User: The target is annotated as Photosystem I P700 chlorophyll a apoprotein A2, from Pseudomonadota: MFKKTLITFALAAALVGCVSQSTYNQEVQTANTYAGQSKAYQALDAQLQQEIKADQVRIKELQGRLTVTLIDEIVFSSGSAQMNAKGREALEKIVGTLQSVTDKRIVVRGYTDDEPIGPELRQRYPTNWELSTARSSDVVRFLQAKGMDPTRLEASGFGQYQPVANNSTPAGRRENRRIEIVLTDMNF

The starting binder is a 68-residue minibinder: QPFPFENLAELSDVDLQQAYQWQSVQLERELDKAERGNGADPAEIRRLRADYQRYYAERRARMRARAQ

Backbone model:
Amino acid sequence: MFKKTLITFALAAALVGCVSQSTYNQEVQTANTYAGQSKAYQALDAQLQQEIKADQVRIKELQGRLTVTLIDEIVFSSGSAQMNAKGREALEKIVGTLQSVTDKRIVVRGYTDDEPIGPELRQRYPTNWELSTARSSDVVRFLQAKGMDPTRLEASGFGQYQPVANNSTPAGRRENRRIEIVLTDMNF
Amino acid sequence: QPFPFENLAELSDVDLQQAYQWQSVQLERELDKAERGNGADPAEIRRLRADYQRYYAERRARMRARAQ
């Protein structure tokens, strides 16, 4: 009589554990799906598919910020701070998305490789500080001309001192010549 | 080197914002190196991530305090 009662309790305990684990796994899977990417990320990724496939654009999302990185060659002519037609076309594709995230600042950051400015341009851009700053400023002026609120915009130049690749190779220098467009939280 | 951050709660709002922005640049640079296979140091990335999270958490705490 007592042996049958003990077996019944053991079976009931096992079944309760299995149901609890299955429900937990569903909640974790659902949370991971929603935590993947923001709506702004998804829109920018869709709008820039050609440039992403060509290794000309990268999009990265961190907690509280979203960064679009563009290689300078698609945005500017060599040694120029003014955007070319292809760069204006690429940025025009995303301006609506940037405008729609009204609770974010838009920070444009310019970077270079370590090559010195050529003699013809040095009078206007003595160092990579001036070039990177002029490039980020040109992007900000374009965004403002497209109707973005200028109080949300910021431009910064970082010169040659934030490399992401080896400056001793042509491929590395190409990676270092870049613009970042950063969507970040408002200042306090 | 970046701002000293022994006690983030003592930073002014302006100094916290500047430190947060600087840390984000450093972290994003090192993550970009890692993604490209360009010699990133995993220990440096772990440290930069931890610092980024500390700055982000302090910013969030101040934002919550202002909303109340």

Where do they meet?

Model: The binder's second and third helices lie across target strands bearing Lys60, Arg65 and Arg109, the loop around Val164, and the tail ending at Phe188. All structures and outcomes here are computed, with no affinity measured. Each trial is compared with the working design, the best so far.

User: In helix 2, binder Asp32 pairs with target Lys60, and Arg36 with target Glu175. In helix 3, Tyr56 rests on target Gln63 and Gly64. True or false: Asp32Glu, Arg36Ser and Tyr56Arg would boost affinity.

Model: False; predicted affinity falls sharply. No reliable pose emerges, so blame cannot be assigned, though serine is too short to replace arginine's salt bridge.

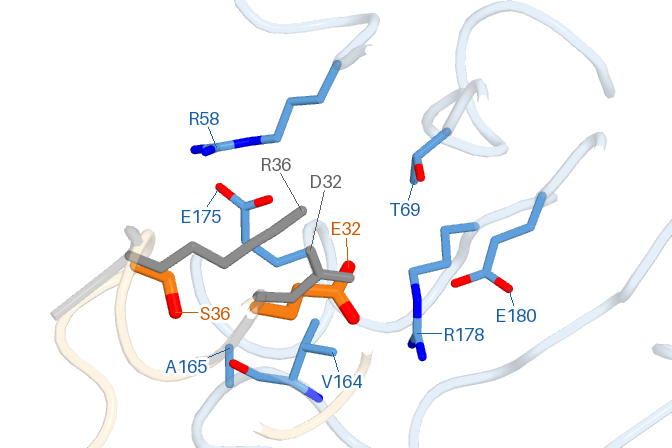
Asp32Glu and Arg36Ser near target Arg58, Val164 and Glu175, with old side chains gray, new ones orange and target residues blue. In every panel, a dashed line is a polar contact in that particular model; the text follows the consensus of the predictions, so the two can differ.

User: Binder Arg29 hydrogen-bonds to target Gln162, and Tyr52 to the backbone of target Gln63. How do Arg29Gln, Asp32Glu and Tyr52Leu alter recognition?

Model: Predicted recognition worsens greatly, with no dependable placement. Losing arginine's charge or tyrosine's hydroxyl could matter, as could lengthening the acid.

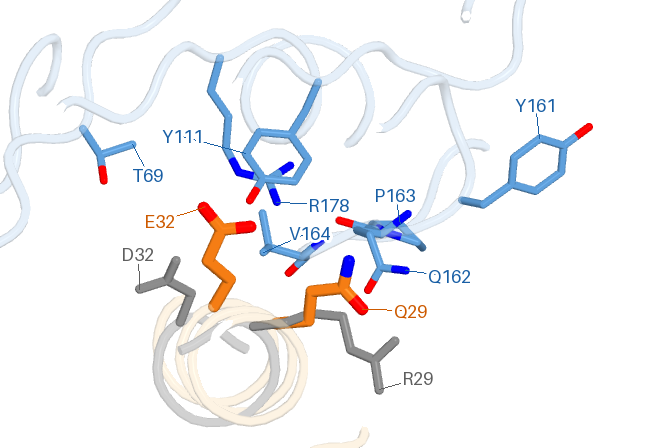
Arg29Gln and Asp32Glu near target Gln162, Pro163 and Val164.

User: If Arg29Gln and Arg36Ala, at those same contacts with target Gln162 and Glu175, were the only differences, would binding remain the same?

Model: No, it is predicted to decrease greatly. The pose is again uncertain, and either arginine may be responsible.

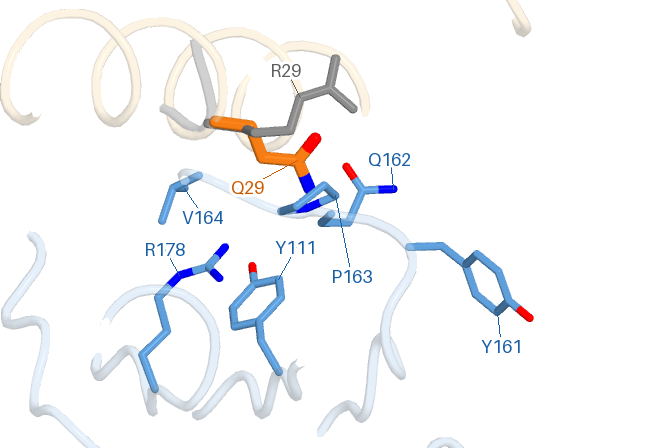
Arg29Gln near target Tyr111, Gln162 and Pro163.

User: In helix 2, Gln17 hydrogen-bonds to target Asn187, Gln21 grazes target Arg65, Arg105 and Arg109, and Ser24 hydrogen-bonds to target Arg65 and Arg109. Would Gln17Asn, Gln21Glu and Ser24Ala make the binder better?

Model: Probably, yes, by prediction, and all enter the working design. Glu21 forms salt bridges with those arginines, Ala24 sits against target Arg65, and Asn17 bonds to the backbone of target Phe188. An acid facing a positive patch is a plausible explanation, but no substitution is isolated.

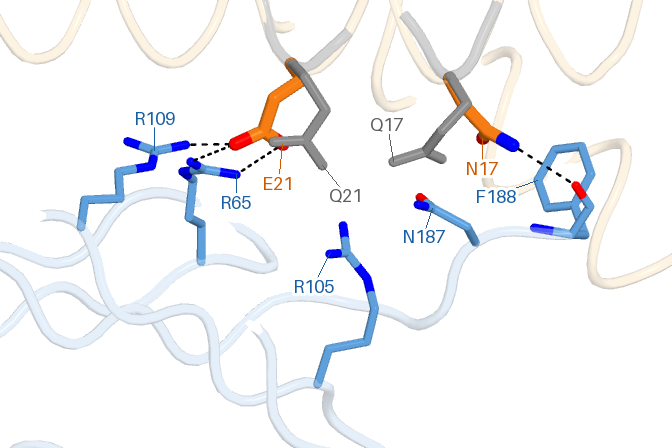
Gln21Glu and Gln17Asn with target Arg65, Arg105, Arg109, Asn187 and Phe188.

User: Binder Leu31 lies against target Lys60, while Tyr52 now touches target Leu62 as well as Gln63. True or false: Leu31Tyr and Tyr52Gln would raise affinity.

Model: False; modelled affinity drops steeply. The binder shifts, Tyr31 meets target Leu62, and Gln52 scarcely reaches target Gln63. Binder Tyr56 also loses its packing, suggesting that helix 3 is less well seated.

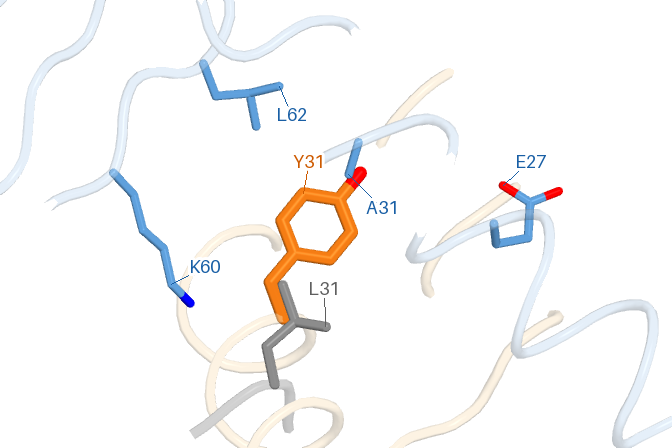
Leu31Tyr near target Lys60 and Leu62.

User: Binder Gln1 has no lasting target contact, and Arg66 in helix 3 leans on target Phe188. How do Gln1Asn and Arg66Leu affect recognition?

Model: Predicted recognition is about unchanged, so neither is kept. Although the pose moves, Asn1 stays free and Leu66 still meets target Phe188. That contact may need only a hydrocarbon surface.

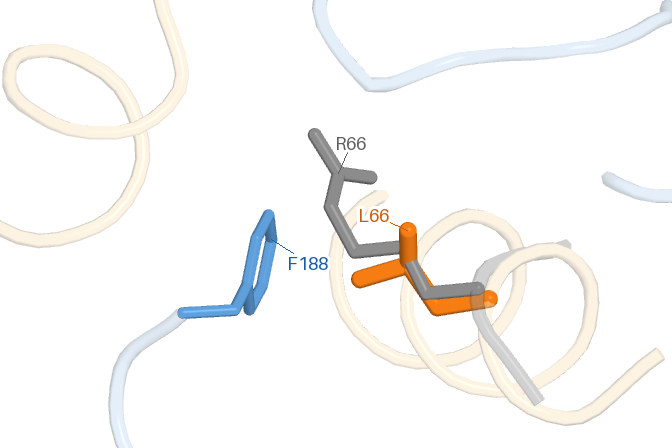
Arg66Leu beside target Phe188.

User: Binder Arg29, Lys33 and Arg66 touch target Gln162, Val164 and Phe188, respectively. With only Arg29Gln, Lys33Arg and Arg66Gln, would binding stay the same?

Model: No, it is expected to decrease. Gln29 moves to target Val164, Arg33 bonds to the backbone of target Pro163, and Gln66 keeps the ring contact. Arg29Gln recurs in weaker variants, making it a suspect, though never tested alone.

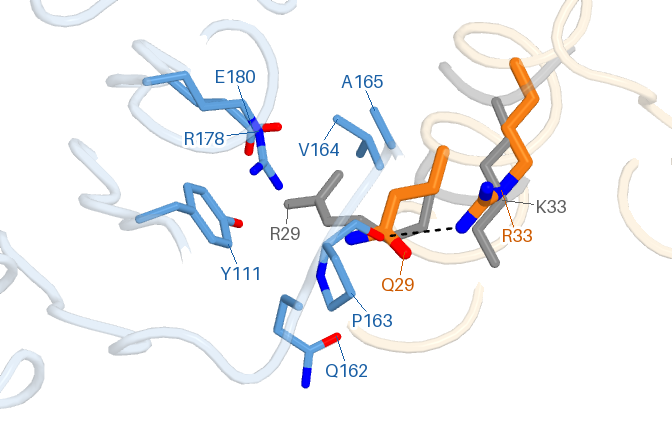
Arg29Gln and Lys33Arg near target Gln162, Pro163 and Val164.

User: In the loop after helix 2, Asn38 touches target Ala165 and bonds to the backbone of target Val164; Ala40 makes no steady contact. Would Asn38Gln and Ala40Gly improve the binder?

Model: Probably, yes; the prediction improves, and both are carried forward. Gln38 stays on target Ala165 but bonds to the backbone of target Asn166, while Gly40 remains free. Longer reach or a more flexible loop might help.

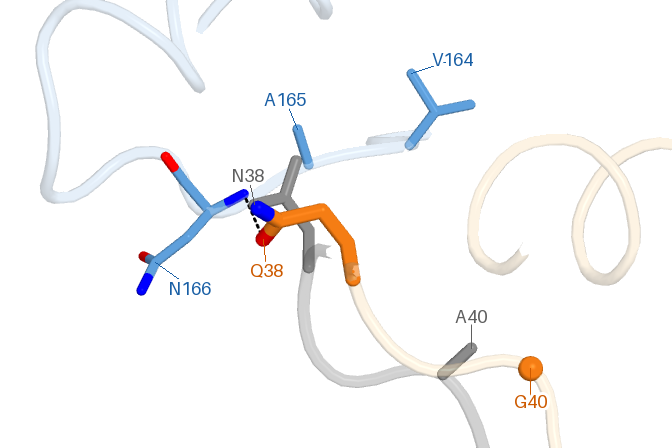
Asn38Gln and Ala40Gly near target Val164, Ala165 and Asn166.

User: Binder Arg29 now pairs with target Glu180 and hydrogen-bonds to target Tyr111. Glu35 pairs with target Lys60, and Arg46 in helix 3 has no regular partner. True or false: Arg29Tyr, Glu35Gln and Arg46Ser would boost affinity.

Model: False; computed affinity goes far down. In a shifted pose, Tyr29 lies on target Val164, Gln35 only brushes target Arg58, and Ser46 meets target Glu27. The lost charge pairs probably contribute.

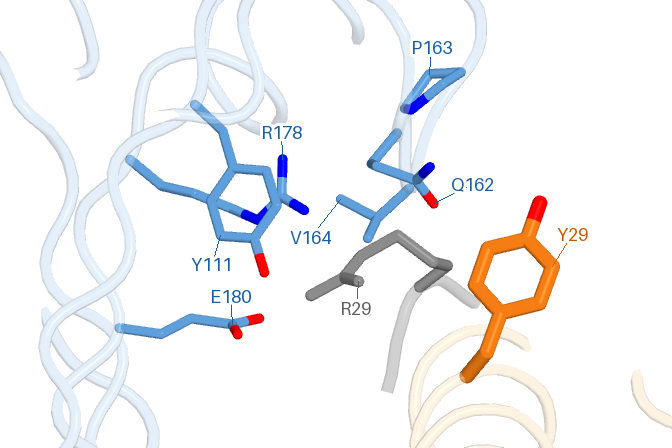
Arg29Tyr near target Tyr111, Val164 and Glu180.

User: Besides Arg29 at target Glu180, the binder has Leu31 on target Lys60 and Arg62 on target Phe188. How do Arg29Phe, Leu31Phe and Arg62Gln alter recognition?

Model: Predicted recognition is much worse, with no trustworthy pose. Phenylalanine cannot supply arginine's polar bonds, and a ring at 31 may fit poorly, but these effects cannot be separated.

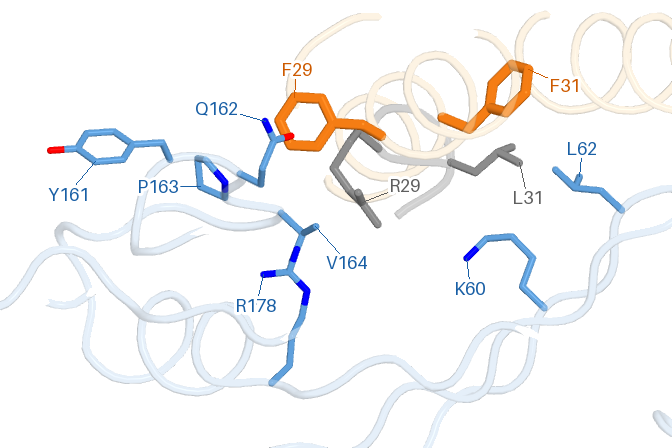
Arg29Phe and Leu31Phe near target Lys60, Leu62 and Gln162.

User: Binder Asn17 bonds to the backbone of target Phe188, and Met63 in helix 3 packs against target Asp185 and Phe188. Would binding hold level with just Asn17Val and Met63Asn?

Model: No, it is predicted to decrease. Val17 touches the phenylalanine but loses the hydrogen bond. Asn63 gains one to that backbone but leaves target Asp185. The tail may prefer the earlier arrangement of polar and nonpolar partners.

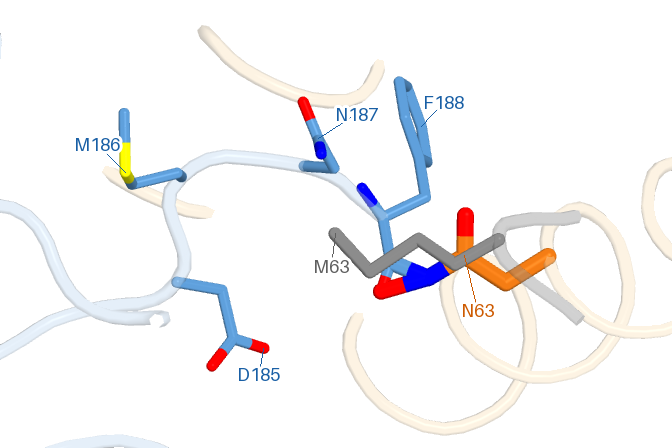
Met63Asn beside target Asp185 and Phe188.

User: Midway along helix 2, Glu28 forms salt bridges with target Arg65 and Arg109 and a hydrogen bond with target Thr67. Would Glu28Ala make the binder better?

Model: Probably not; the prediction is far worse. Ala28 holds no steady contact, the binder shifts, and its Arg29 loses target Tyr111 and Glu180. This lone substitution suggests that the glutamate anchors the helix and positions its neighbour.

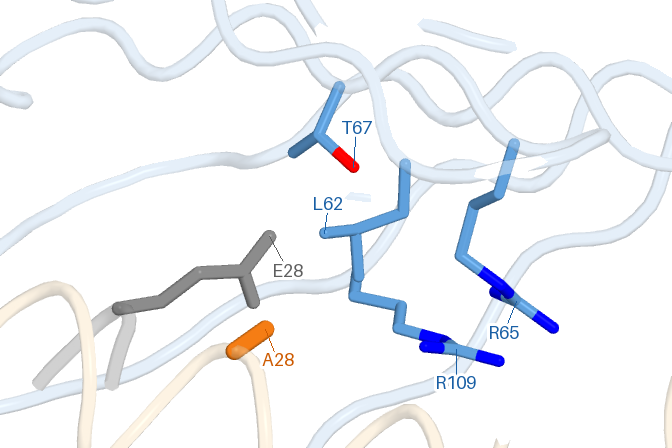
Glu28Ala near target Arg65, Thr67 and Arg109.

User: One turn earlier, Val25 only skims target Arg65 and Arg109. True or false: Val25Ile would increase affinity.

Model: True, predicted affinity rises, and Ile25 joins the working design. It packs against target Arg109 and Phe158, so the extra carbon probably fills space that valine leaves open.

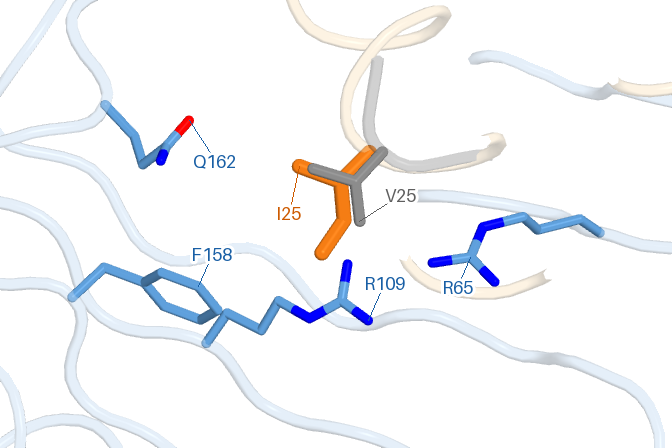
Val25Ile with target Arg109 and Phe158.

User: In helix 3, Arg59 hydrogen-bonds to target Asn187 and the backbone of target Asp185 and Met186, and rests on target Phe188. How does Arg59Phe change recognition?

Model: Modelled recognition worsens. Phe59 packs against target Asp185 and Phe188, but its side chain cannot donate hydrogen bonds. Packing alone apparently does not replace arginine's hold on the tail.

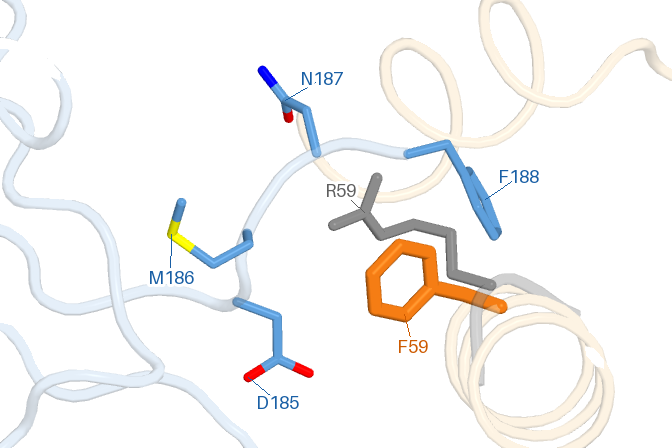
Arg59Phe beside target Asp185, Met186, Asn187 and Phe188.

User: Binder Tyr20 lightly touches target Gly64, Arg65 and Thr184, and Arg49 grazes target Leu62. If Tyr20Ser and Arg49Val were the only differences, would binding remain the same?

Model: Yes, roughly, in the prediction, and neither is kept. Ser20 has no stable contact, and Val49 meets target Ala31. Both original side chains seem peripheral.

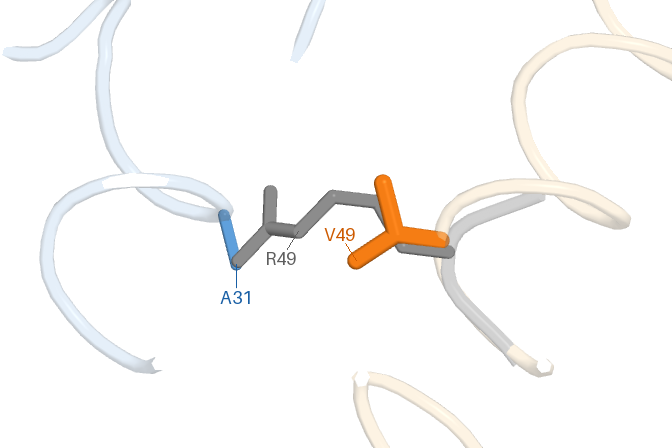
Arg49Val near target Ala31.

User: Binder Asn17 holds the target's tail, Glu21 pairs with its arginine patch, and Arg29 with its Glu180. Would Asn17Gln, Glu21Gln and Arg29Gln improve the binder?

Model: Probably not; it is predicted to be much worse, and no convincing pose forms. Neutralising both charged residues is a plausible cause, though their shares are unknown.

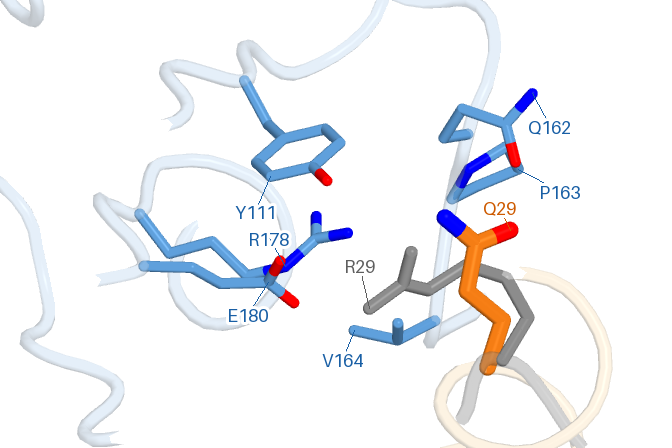
Arg29Gln near target Tyr111, Gln162 and Glu180.

User: Back at Tyr20, with its glancing contacts around target Gly64, true or false: Tyr20His would boost affinity.

Model: False; predicted affinity stays about level, so tyrosine remains. Like serine, histidine finds no steady partner, suggesting that this position contributes little.

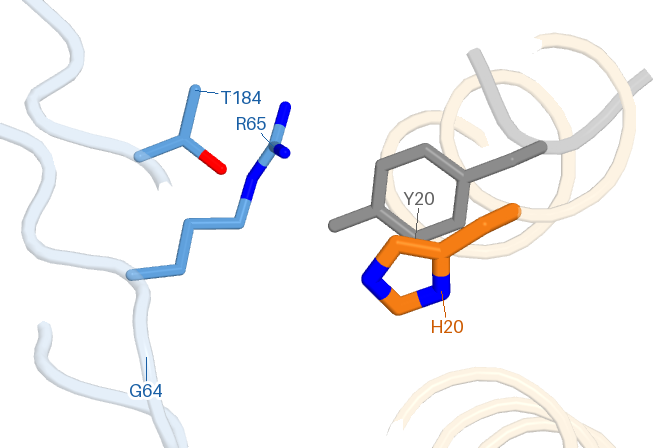
Tyr20His near target Gly64, Arg65 and Thr184.

User: Which design is best overall?

Model: The one carrying Gln17Asn, Gln21Glu, Ser24Ala, Val25Ile, Asn38Gln and Ala40Gly. It has a confidently modelled interface and is predicted to be far better than the start: QPFPFENLAELSDVDLNQAYEWQAIQLERELDKAERGQGGDPAEIRRLRADYQRYYAERRARMRARAQ

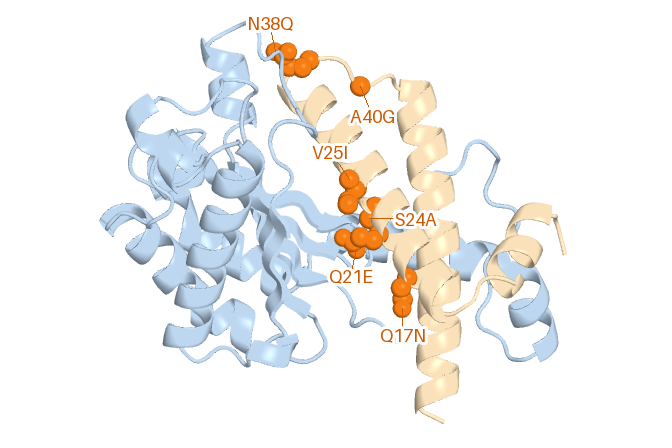
The final complex, with the target pale blue, the binder pale orange and side chains that differ from the start as orange spheres.

User: What does this target want from a binder?

Model: The predictions favor a second helix that matches the target's charges. Single substitutions give the clearest support to Glu28 facing target Arg65 and Arg109, isoleucine over valine at 25 against target Phe158, and, in helix 3, Arg59 hydrogen-bonding to the tail.

Grouped substitutions suggest, less firmly, an acid at binder position 21 for the arginine patch, acids at 32 and 35 for target Lys60, and arginines at 29 and 36 for target Glu180 and Glu175. They also favor the binder's Asn17 and Gln38 as backbone partners, Tyr52 and Tyr56 around target Gln63, and Met63 on target Phe188.

Binder positions 1, 20, 49 and 66 look more tolerant. The predictions argue against removing the central charges or trading Arg59's hydrogen bonds for packing and, tentatively, against aromatic rings at 29 or 31.